# A nanobody against a carboxypeptidase-like protein from Flavobacteriaceae

A methionine on a β-strand lies between a glutamate and an arginine at this site on a carboxypeptidase-like protein from Flavobacteriaceae, offering a greasy patch amid charges. The binder is a 125-residue nanobody. All structures and outcomes here are computed, and none has been measured.

Target sequence: MKHIFLIFAFLSSAIMFAQDGATIKGNVLDLEANNTPLEMARVSIKETGDKTISDQEGNFTLKGLNPGTYTVSLSFVGYETKTIEVNVAANHTTQIKESLGANTLSLDALMLTLASSDKNETATITTASN

Starting nanobody: EVQLVESGGGLVQPGGSLRLSCAASGFTSSDYIMAWFRQAPGKEREGVSGIASEYDTTYYADSVKGRFTISSDNAKNTVYLQMNSLRPEDTAVYYCARVNPLPYKIFDLKDYDYWGKGTLVTVSS

Co-folded model of the target and the binder:
Amino acid sequence: MKHIFLIFAFLSSAIMFAQDGATIKGNVLDLEANNTPLEMARVSIKETGDKTISDQEGNFTLKGLNPGTYTVSLSFVGYETKTIEVNVAANHTTQIKESLGANTLSLDALMLTLASSDKNETATITTASN
Amino acid sequence: EVQLVESGGGLVQPGGSLRLSCAASGFTSSDYIMAWFRQAPGKEREGVSGIASEYDTTYYADSVKGRFTISSDNAKNTVYLQMNSLRPEDTAVYYCARVNPLPYKIFDLKDYDYWGKGTLVTVSS
């Protein structure tokens, strides 16, 4: 009788080696420009302090992550910051796709100014920018 | 004080190659976005390529994608532009520039606060 099932045990052990292999890839779109790519968007991970920026296709990559759950922040000057929770696994690329839009607080402040214009009041305009 | 010194320009035949260098001093170039712009006679200055070394990200104008490669040597505080498959349309003065803070678009001229004197590239048969 030959020992065939010993080979299967080695294969199982090799599958379990993945360390520090997790990757987040993302694509950031500009809601103000019909969801075209948003270049120069800021991307950061709260837990690790890792940061990067998006390229001309809106793409970014965060590599070398331990498996786990991360808080990813996507921001751009004059746009509302978006924060998402991302679960990553060893030897896995997690893909995300998000749209950023203009800061709605600035729009609300402008609309309030327009609505109150018959009272001759100057509203304080506050922009939430990074 | 901040200085950017370009070098490596010259006369080359169509299809040839040149490598431009931008030596930075007075600041750490890897802390900034560094870019190459060019200006042909009678034309507006236009973006060519950019590098954000801190984020390992590069940018290219469509007209140079696949022919030009931007890179940096952070130990030498120097940025390079490898220009391959050169065409007569690439004839221009090439400028190195630094941006601070991050721009909305990589090649928005108004965001670049320091410029080199430029180096002339001539591509002619």
């Amino acid at each position: 009788m030959k020992h065939i099932f010993l080979i299967f045990a080695f294969l199982s052990s090799a599958i379990m080696f993945a360390q520090d292999g997790a990757t987040i890839k993302g694509n950031v779109l500009d809601l103000e420009a019909n969801n075209t790519p948003l270049e120069m968007a800021r991307v950061s991970i709260k837990e690790t302090g890792d940061k990067t920026i998006s390229d001309q296709e809106g793409n970014f990559t965060l590599k070398g992550l331990n498996p786990g759950t991360y808080t990813v922040s996507l921001s751009f000057v004059g746009y509302e910051t978006k924060t998402i929770e991302v679960n990553v696994a060893a030897n896995h690329t997690t893909q995300i796709k998000e749209s950023l839009g203009a800061n709605t607080l600035s729009l609300d402040a402008l609309m309030l100014t327009l609505a109150s214009s018959d009272k001759n009041e100057t509203a304080t305009i506050t922009t939430a920018s990074n | 004080e901040v200085q950017l010194v370009e070098s490596g320009g010259g006369l080359v035949q169509p299809g040839g190659s040149l490598r431009l260098s931008c030596a930075a001093s007075g600041f750490t170039s890897s802390d900034y976005i560094m870019a190459w712009f060019r200006q042909a006679p009678g034309k507006e200055r236009e973006g060519v390529s950019g590098i954000a070394s801190e984020y390992d990200t590069t940018y290219y104008a469509d007209s140079v994608k696949g022919r030009f490669t931007i890179s940096s040597d952070n130990a030498k505080n120097t940025v390079y532009l490898q220009m391959n498959s050169l065409r007569p349309e690439d004839t221009a003065v090439y400028y190195c520039a630094r941006v601070n803070p991050l721009p909305y678009k990589i090649f928005d001229l108004k965001d670049y606060d320091y410029w080199g004197k430029g180096t002339l590239v001539t591509v002619s048969s």

Numbering is sequential along each chain, not an antibody scheme. Each step mutates the nanobody and is compared with the baseline, the best design so far.

## CDR2 and CDR3 around the methionine

Step 1 pairs E54Q with P103W. The nanobody's Glu54 has no steady contact, while Pro103 in CDR3 rests on the target's Met40. The pair is predicted to diminish binding. The tryptophan reaches the target's Met40, Arg42 and Ile53, but its CDR3 neighbors lose contacts with Glu39, Arg42 and Phe76, perhaps displaced by its bulk.

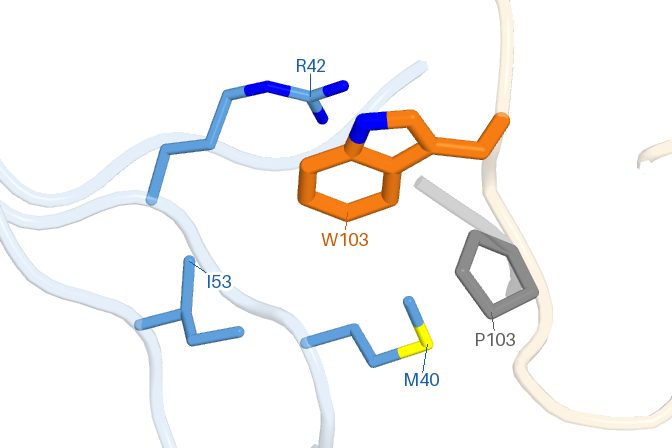
P103W beside Met40, Arg42 and Ile53, with the old side chain gray, the new one orange and target residues blue. The close-ups each come from a single predicted structure, whose polar contacts are dashed; the discussion ignores those that don't recur across predictions.

Step 2 combines Y59T, L102Y and F107M. Tyr59 in CDR2 covers the target's Met40, Asp55 and Gln56 and hydrogen-bonds to the Ser54 backbone. In CDR3, Leu102 meets the target's Arg42 and Phe107 grazes Gln56. Predicted binding diminishes sharply. No reliable pose emerges, though losing the broad ring at 59 is a plausible cause.

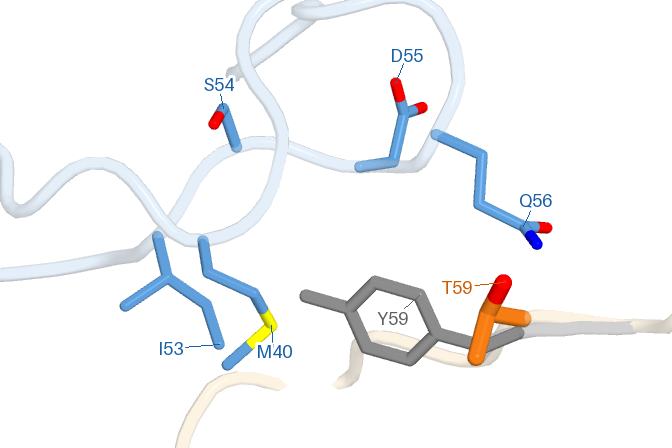
Y59T laid onto the earlier pose, by the target's Met40 and Ile53 through Gln56.

Step 3 makes Y55L and Y104V. Tyr55 in CDR2 lies along the target's Lys51, Thr52 and Ile53, and Tyr104 in CDR3 against Phe76 and Val77. These mutations are predicted to diminish binding greatly. The model cannot place the nanobody with confidence; smaller aliphatic groups may cover too little of either patch.

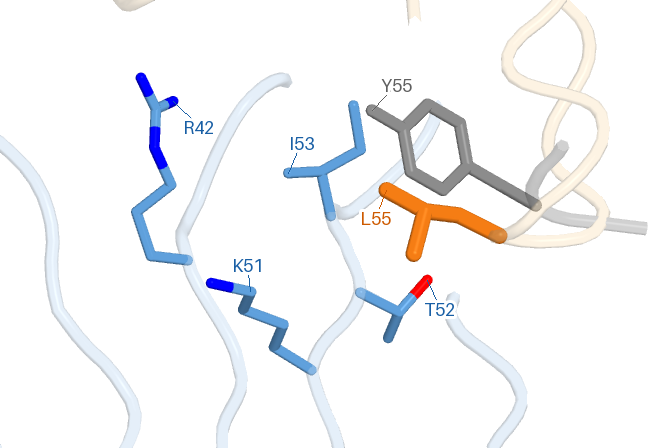
Y55L with the target's Arg42, Lys51, Thr52 and Ile53.

Step 4 brings A52L and L102T. Ala52 in CDR2 just brushes the target's Ile53, and Leu102 leans on its Arg42. The prediction is for much diminished binding. With the pose uncertain, crowding at 52 and lost hydrophobic surface at 102 are both possible.

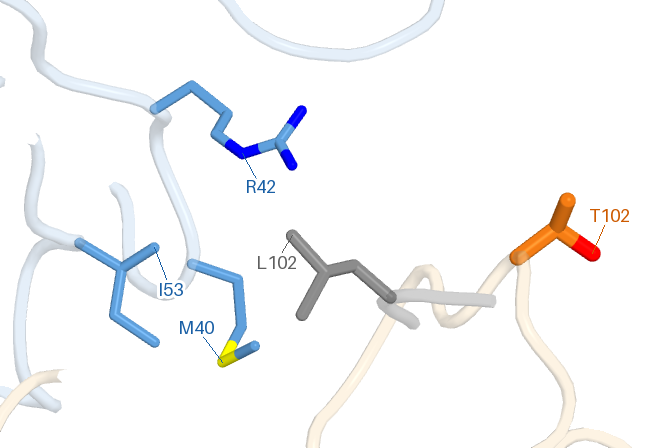
L102T laid onto the earlier pose, near the target's Met40, Arg42 and Ile53.

## The loops and their margins

Step 5 introduces M34V in CDR1 and D108N in CDR3, where neither residue steadily touches the target. Together they are predicted to boost binding, and both enter the baseline. Their replacements make no steady contact either, so contacts do not explain the gain. An effect on loop shape or net charge is conceivable.

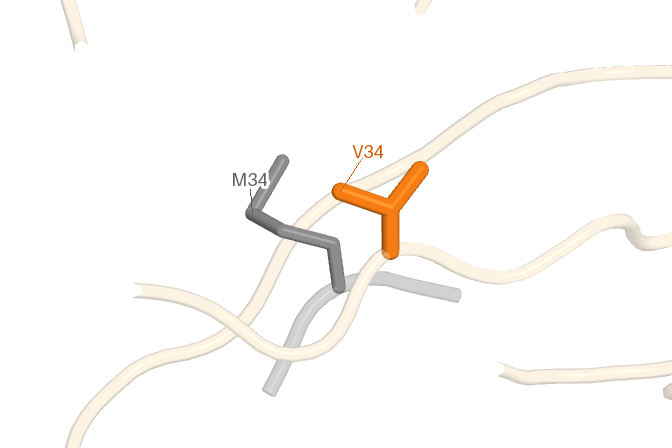
M34V, with no target residue close enough to draw.

Step 6 makes T57V, N100D and L102I. Thr57 in CDR2 touches the target's Asp55, and Asn100 has no steady partner. Leu102 now contacts the target's Met40, Arg42 and Ile53, with a backbone hydrogen bond to Arg42. Predicted binding is essentially unchanged, and the baseline stays. Val57 adds the target's Ile53, but Ile102 gives up Met40 and the nanobody's Pro103 loses its backbone bond to Arg42, so the effects may cancel.

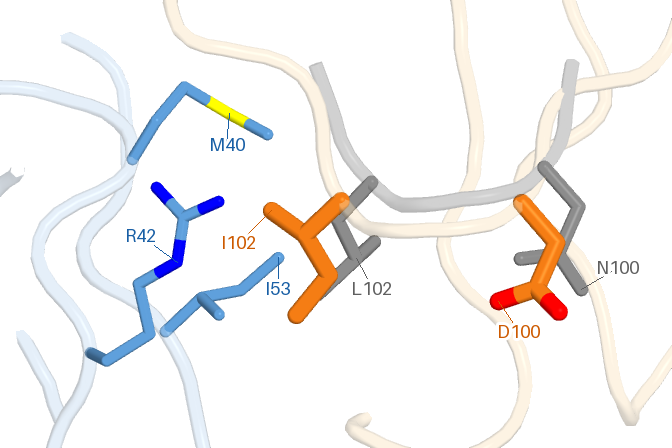
L102I and N100D near the target's Met40, Arg42 and Ile53.

Step 7 joins Y59T to I106F. Tyr59 spans the target from Met40 to Gln56, while Ile106 in CDR3 packs against Glu39 and bonds to it through the backbone. This is predicted to diminish binding severely. Phe106 gains the target's Met40 and Ile53, but Thr59 has only a hydrogen bond to Gln56, and the nanobody's Tyr60 and Leu102 lose backbone bonds. The added ring apparently cannot replace the missing one.

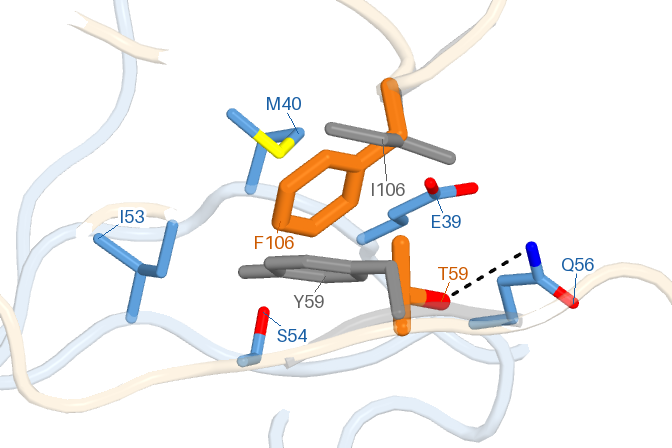
Y59T and I106F, with the old binder laid onto the new pose, by the target's Glu39, Met40, Ile53, Ser54 and Gln56.

Step 8 tries T58L, L102A and I106Y. Thr58 in CDR2 skims the target's Asp55, Leu102 sits among Met40, Arg42 and Ile53, and Ile106 meets Glu39. Binding is expected to diminish steeply. There is no dependable pose, but alanine could leave a gap where leucine packed.

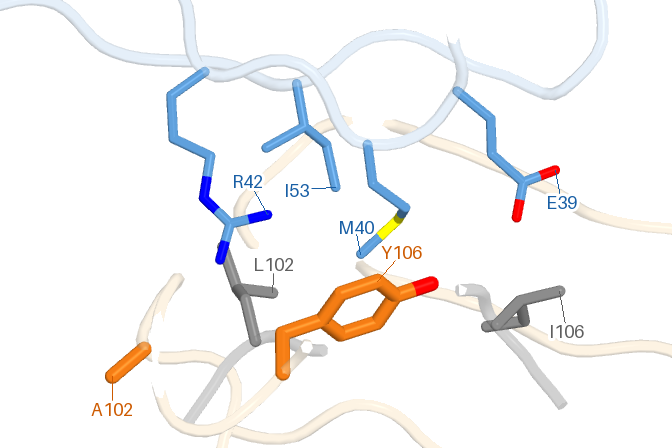
I106Y and L102A laid onto the earlier pose, near the target's Glu39, Met40, Arg42 and Ile53.

## The face around the target's Arg42

Step 9 takes T57V and L102I alone, replacing the residues against the target's Asp55 and its Met40, Arg42 and Ile53, respectively. Predicted binding holds level, so neither is kept. Val57 again adds the target's Ile53, while CDR3 loses backbone bonds to Arg42. The likeness to step 6 suggests N100D matters little.

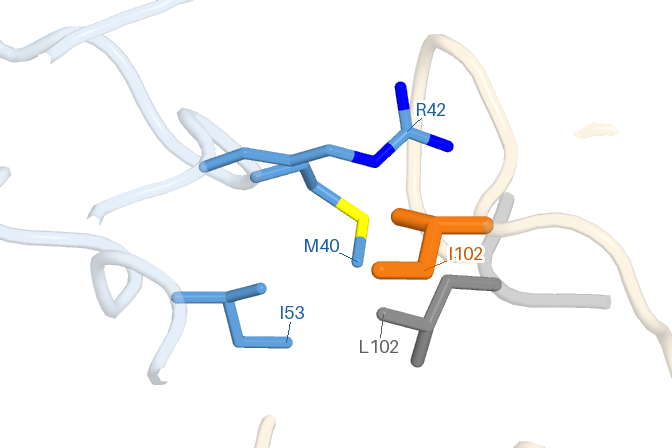
L102I against the target's Met40, Arg42 and Ile53.

Step 10 makes L102W and Y104R. Leu102 occupies the same three-residue patch, and Tyr104 now covers the target's Arg42, Phe76 and Val77. The result is diminished predicted binding. Trp102 hydrogen-bonds to the target's Met40 backbone, but Arg104 keeps only Phe76. The pose shifts and CDR2 loses contacts with the target's Ser54 and Asp55, possibly to accommodate the indole.

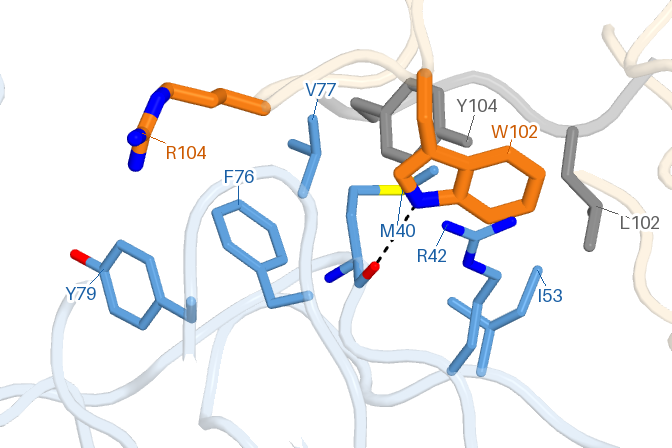
Y104R and L102W with the target's Met40, Arg42, Ile53, Phe76, Val77 and Tyr79.

Step 11 pairs Y104H, at the tyrosine on the target's Arg42, Phe76 and Val77, with F107W, at the ring grazing Gln56. They are predicted to diminish binding. Trp107 stays peripheral, His104 retains only the target's Phe76, and two backbone bonds to Arg42 disappear. A smaller, more polar ring probably suits this hydrophobic patch less well.

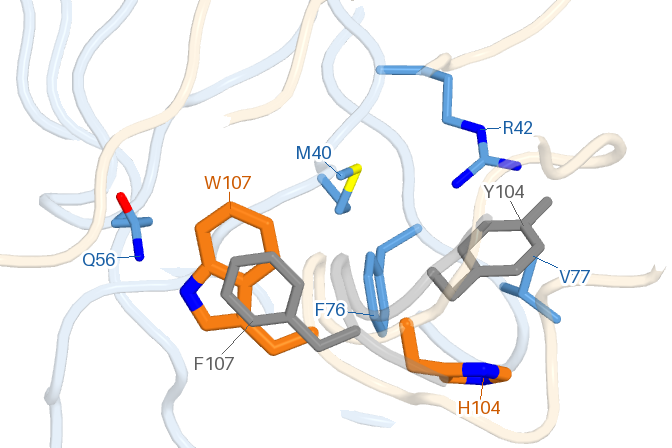
Y104H and F107W with the target's Met40, Arg42, Gln56, Phe76 and Val77.

Step 12 combines Y55F, T57F and Y104K. The old residues touch, in turn, the target's Lys51 through Ile53, its Asp55, and its Arg42, Phe76 and Val77. Computed binding diminishes heavily. Phe55 keeps its packing and new salt bridges form, but Lys104 leaves the target's Arg42, perhaps repelled. Phe57 may also crowd the nanobody's Tyr59, which loses its contacts with the target's Met40 and Ser54.

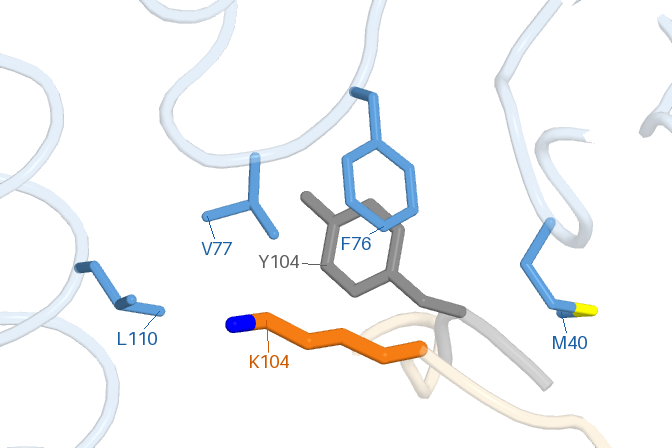
Y104K, with the old binder laid onto the new pose, by the target's Met40, Phe76, Val77 and Leu110.

Step 13 makes I33L, T57V and L102I. Ile33 in CDR1 lightly touches the target's Met40, Thr57 meets Asp55, and Leu102 meets Met40, Arg42 and Ile53. The trio is predicted to boost binding and becomes the baseline. Val57 adds the target's Ile53, Ile102 keeps the backbone bond to Arg42, and Ile106 trades its bond to Glu39 for packing on Met40. Comparison with step 9 points to I33L, at least in this company. Leu33 itself still only grazes the target, so its effect may be indirect.

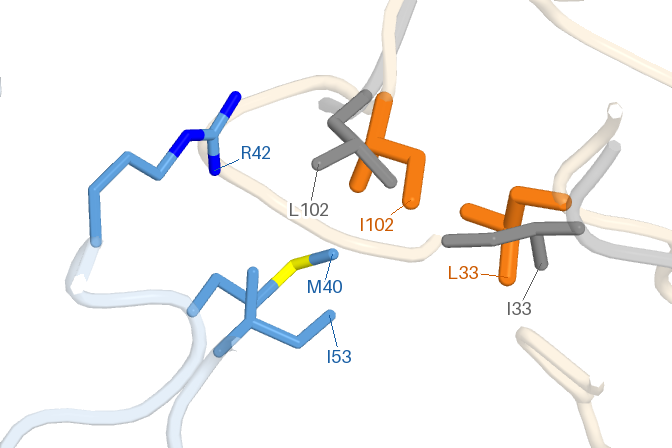
L102I and I33L around the target's Met40, Arg42 and Ile53.

## CDR2 along the target's Lys51 to Gln56

Step 14 introduces L33W, Y55Q and Y104S. Leu33 borders the target's Met40, Tyr55 covers Lys51 through Ile53, and Tyr104 covers Arg42, Phe76 and Val77. Binding is predicted to diminish drastically. No credible pose remains, plausibly because two packing rings become smaller polar groups.

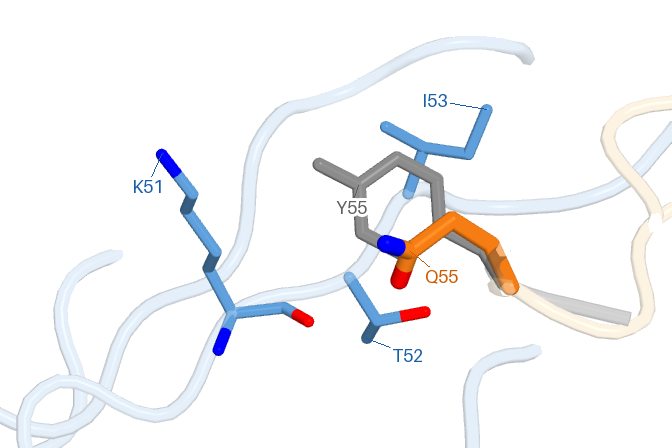
Y55Q laid onto the earlier pose, by the target's Lys51, Thr52 and Ile53.

Step 15 makes Y55T and Y59H. Tyr55 holds its usual strand, while Tyr59 now touches the target's Glu39, Met40, Ile53, Asp55 and Gln56 and bonds to Ser54. Predicted binding is greatly diminished. The placement is unreliable, but both replacements offer less nonpolar surface.

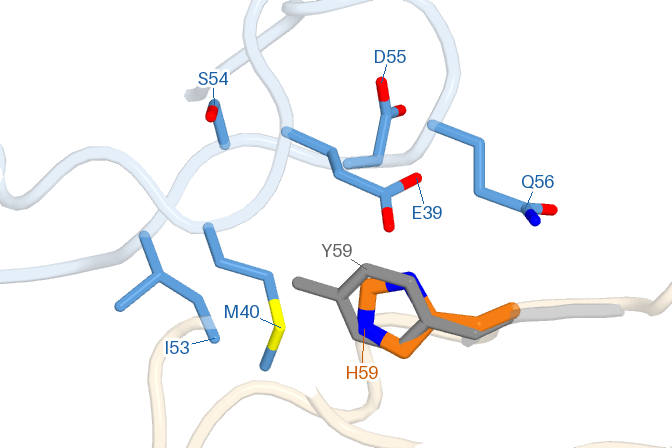
Y59H laid onto the earlier pose, near the target's Glu39, Met40 and Ile53 through Gln56.

Step 16 brings Y55V, I102R and P103S. Tyr55 packs along the target's Lys51 through Ile53, Ile102 touches Ile53, and both Ile102 and Pro103 bond to Arg42 through their backbones. The set is predicted to diminish binding markedly. Without a trustworthy pose, the lost ring, charge repulsion and a looser CDR3 all remain candidates.

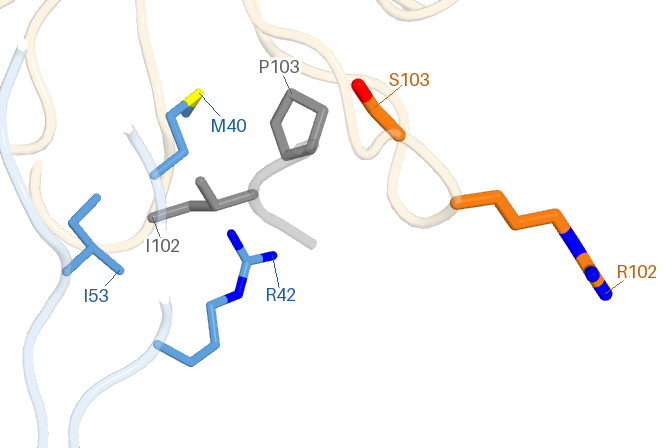
I102R and P103S laid onto the earlier pose, by the target's Met40, Arg42 and Ile53.

Step 17 pairs Y55F with Y59N, changing the tyrosines on the target's Lys51 through Ile53 and on the broad patch around Met40. Modelled binding diminishes sharply. Phe55 preserves its contacts, whereas Asn59 only bonds to the target's Glu39 and touches Gln56. Lost packing at 59 is the likelier cause.

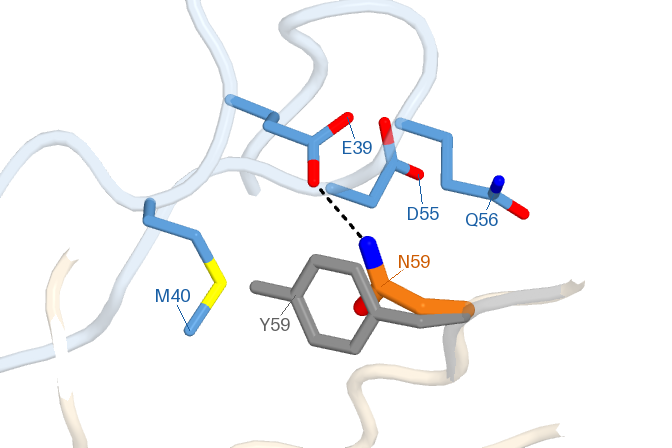
Y59N, with the old binder laid onto the new pose, by the target's Glu39, Met40, Asp55 and Gln56.

Step 18 makes D31S and Y59F. Asp31 in CDR1 has no steady contact, and Tyr59 covers that broad patch, bonding to the target's Ser54 backbone. This pair is predicted to boost binding and is kept. Phe59 gives up that bond and the target's Glu39 but holds Met40, Ile53, Asp55 and Gln56, suggesting that the ring matters more than the hydroxyl. Ser31 makes no steady contact, yet may share the credit.

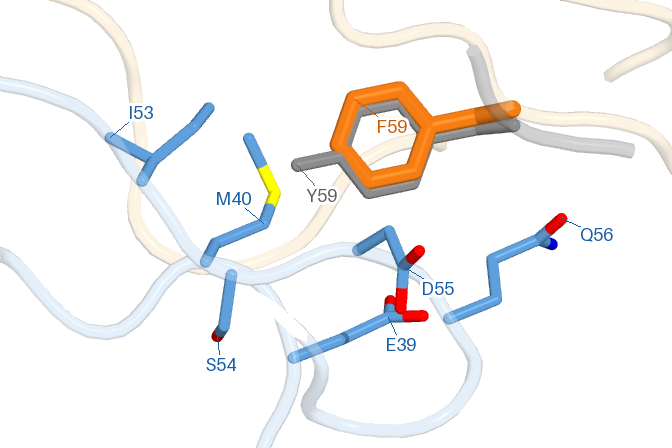
Y59F with the target's Glu39, Met40 and Ile53 through Gln56.

## The assembled interface

The design from step 18 is the best overall, with a confidently modelled interface and far stronger predicted binding than the start. It carries D31S, I33L, M34V, T57V, Y59F, L102I and D108N.

Final nanobody: EVQLVESGGGLVQPGGSLRLSCAASGFTSSSYLVAWFRQAPGKEREGVSGIASEYDVTFYADSVKGRFTISSDNAKNTVYLQMNSLRPEDTAVYYCARVNPIPYKIFNLKDYDYWGKGTLVTVSS

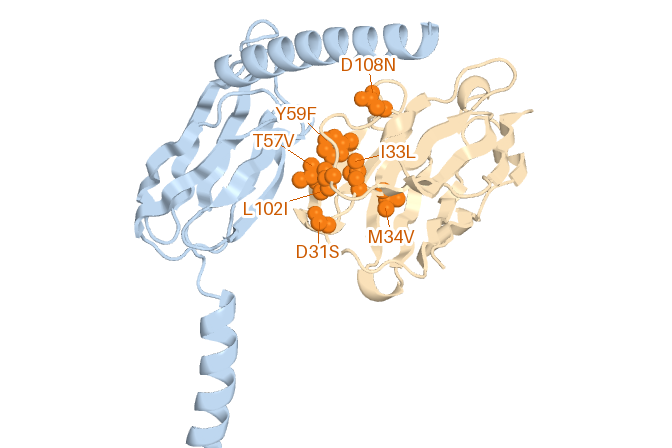
The final complex, with the target pale blue, the binder pale orange and side chains that differ from the start as orange spheres.

The predictions favor three large aromatic rings on the nanobody: Tyr55 along the target's Lys51 through Ile53, Phe59 over Met40, Ile53, Asp55 and Gln56, and Tyr104 against Arg42, Phe76 and Val77. Between them, they favor a compact Val57, leucine or isoleucine at 102, and Pro103, with the backbone at 102 and 103 bonding to the target's Arg42. The framework adds a backbone bond from Tyr60 to the target's Gln56 and a salt bridge from Lys65 to its Glu57, though neither position is varied.

The predictions disfavor smaller or charged replacements for the three rings, and added bulk at 57, 102 or 103, even where new contacts appear. Because mutations come in groups, these preferences are inferences from recurring patterns.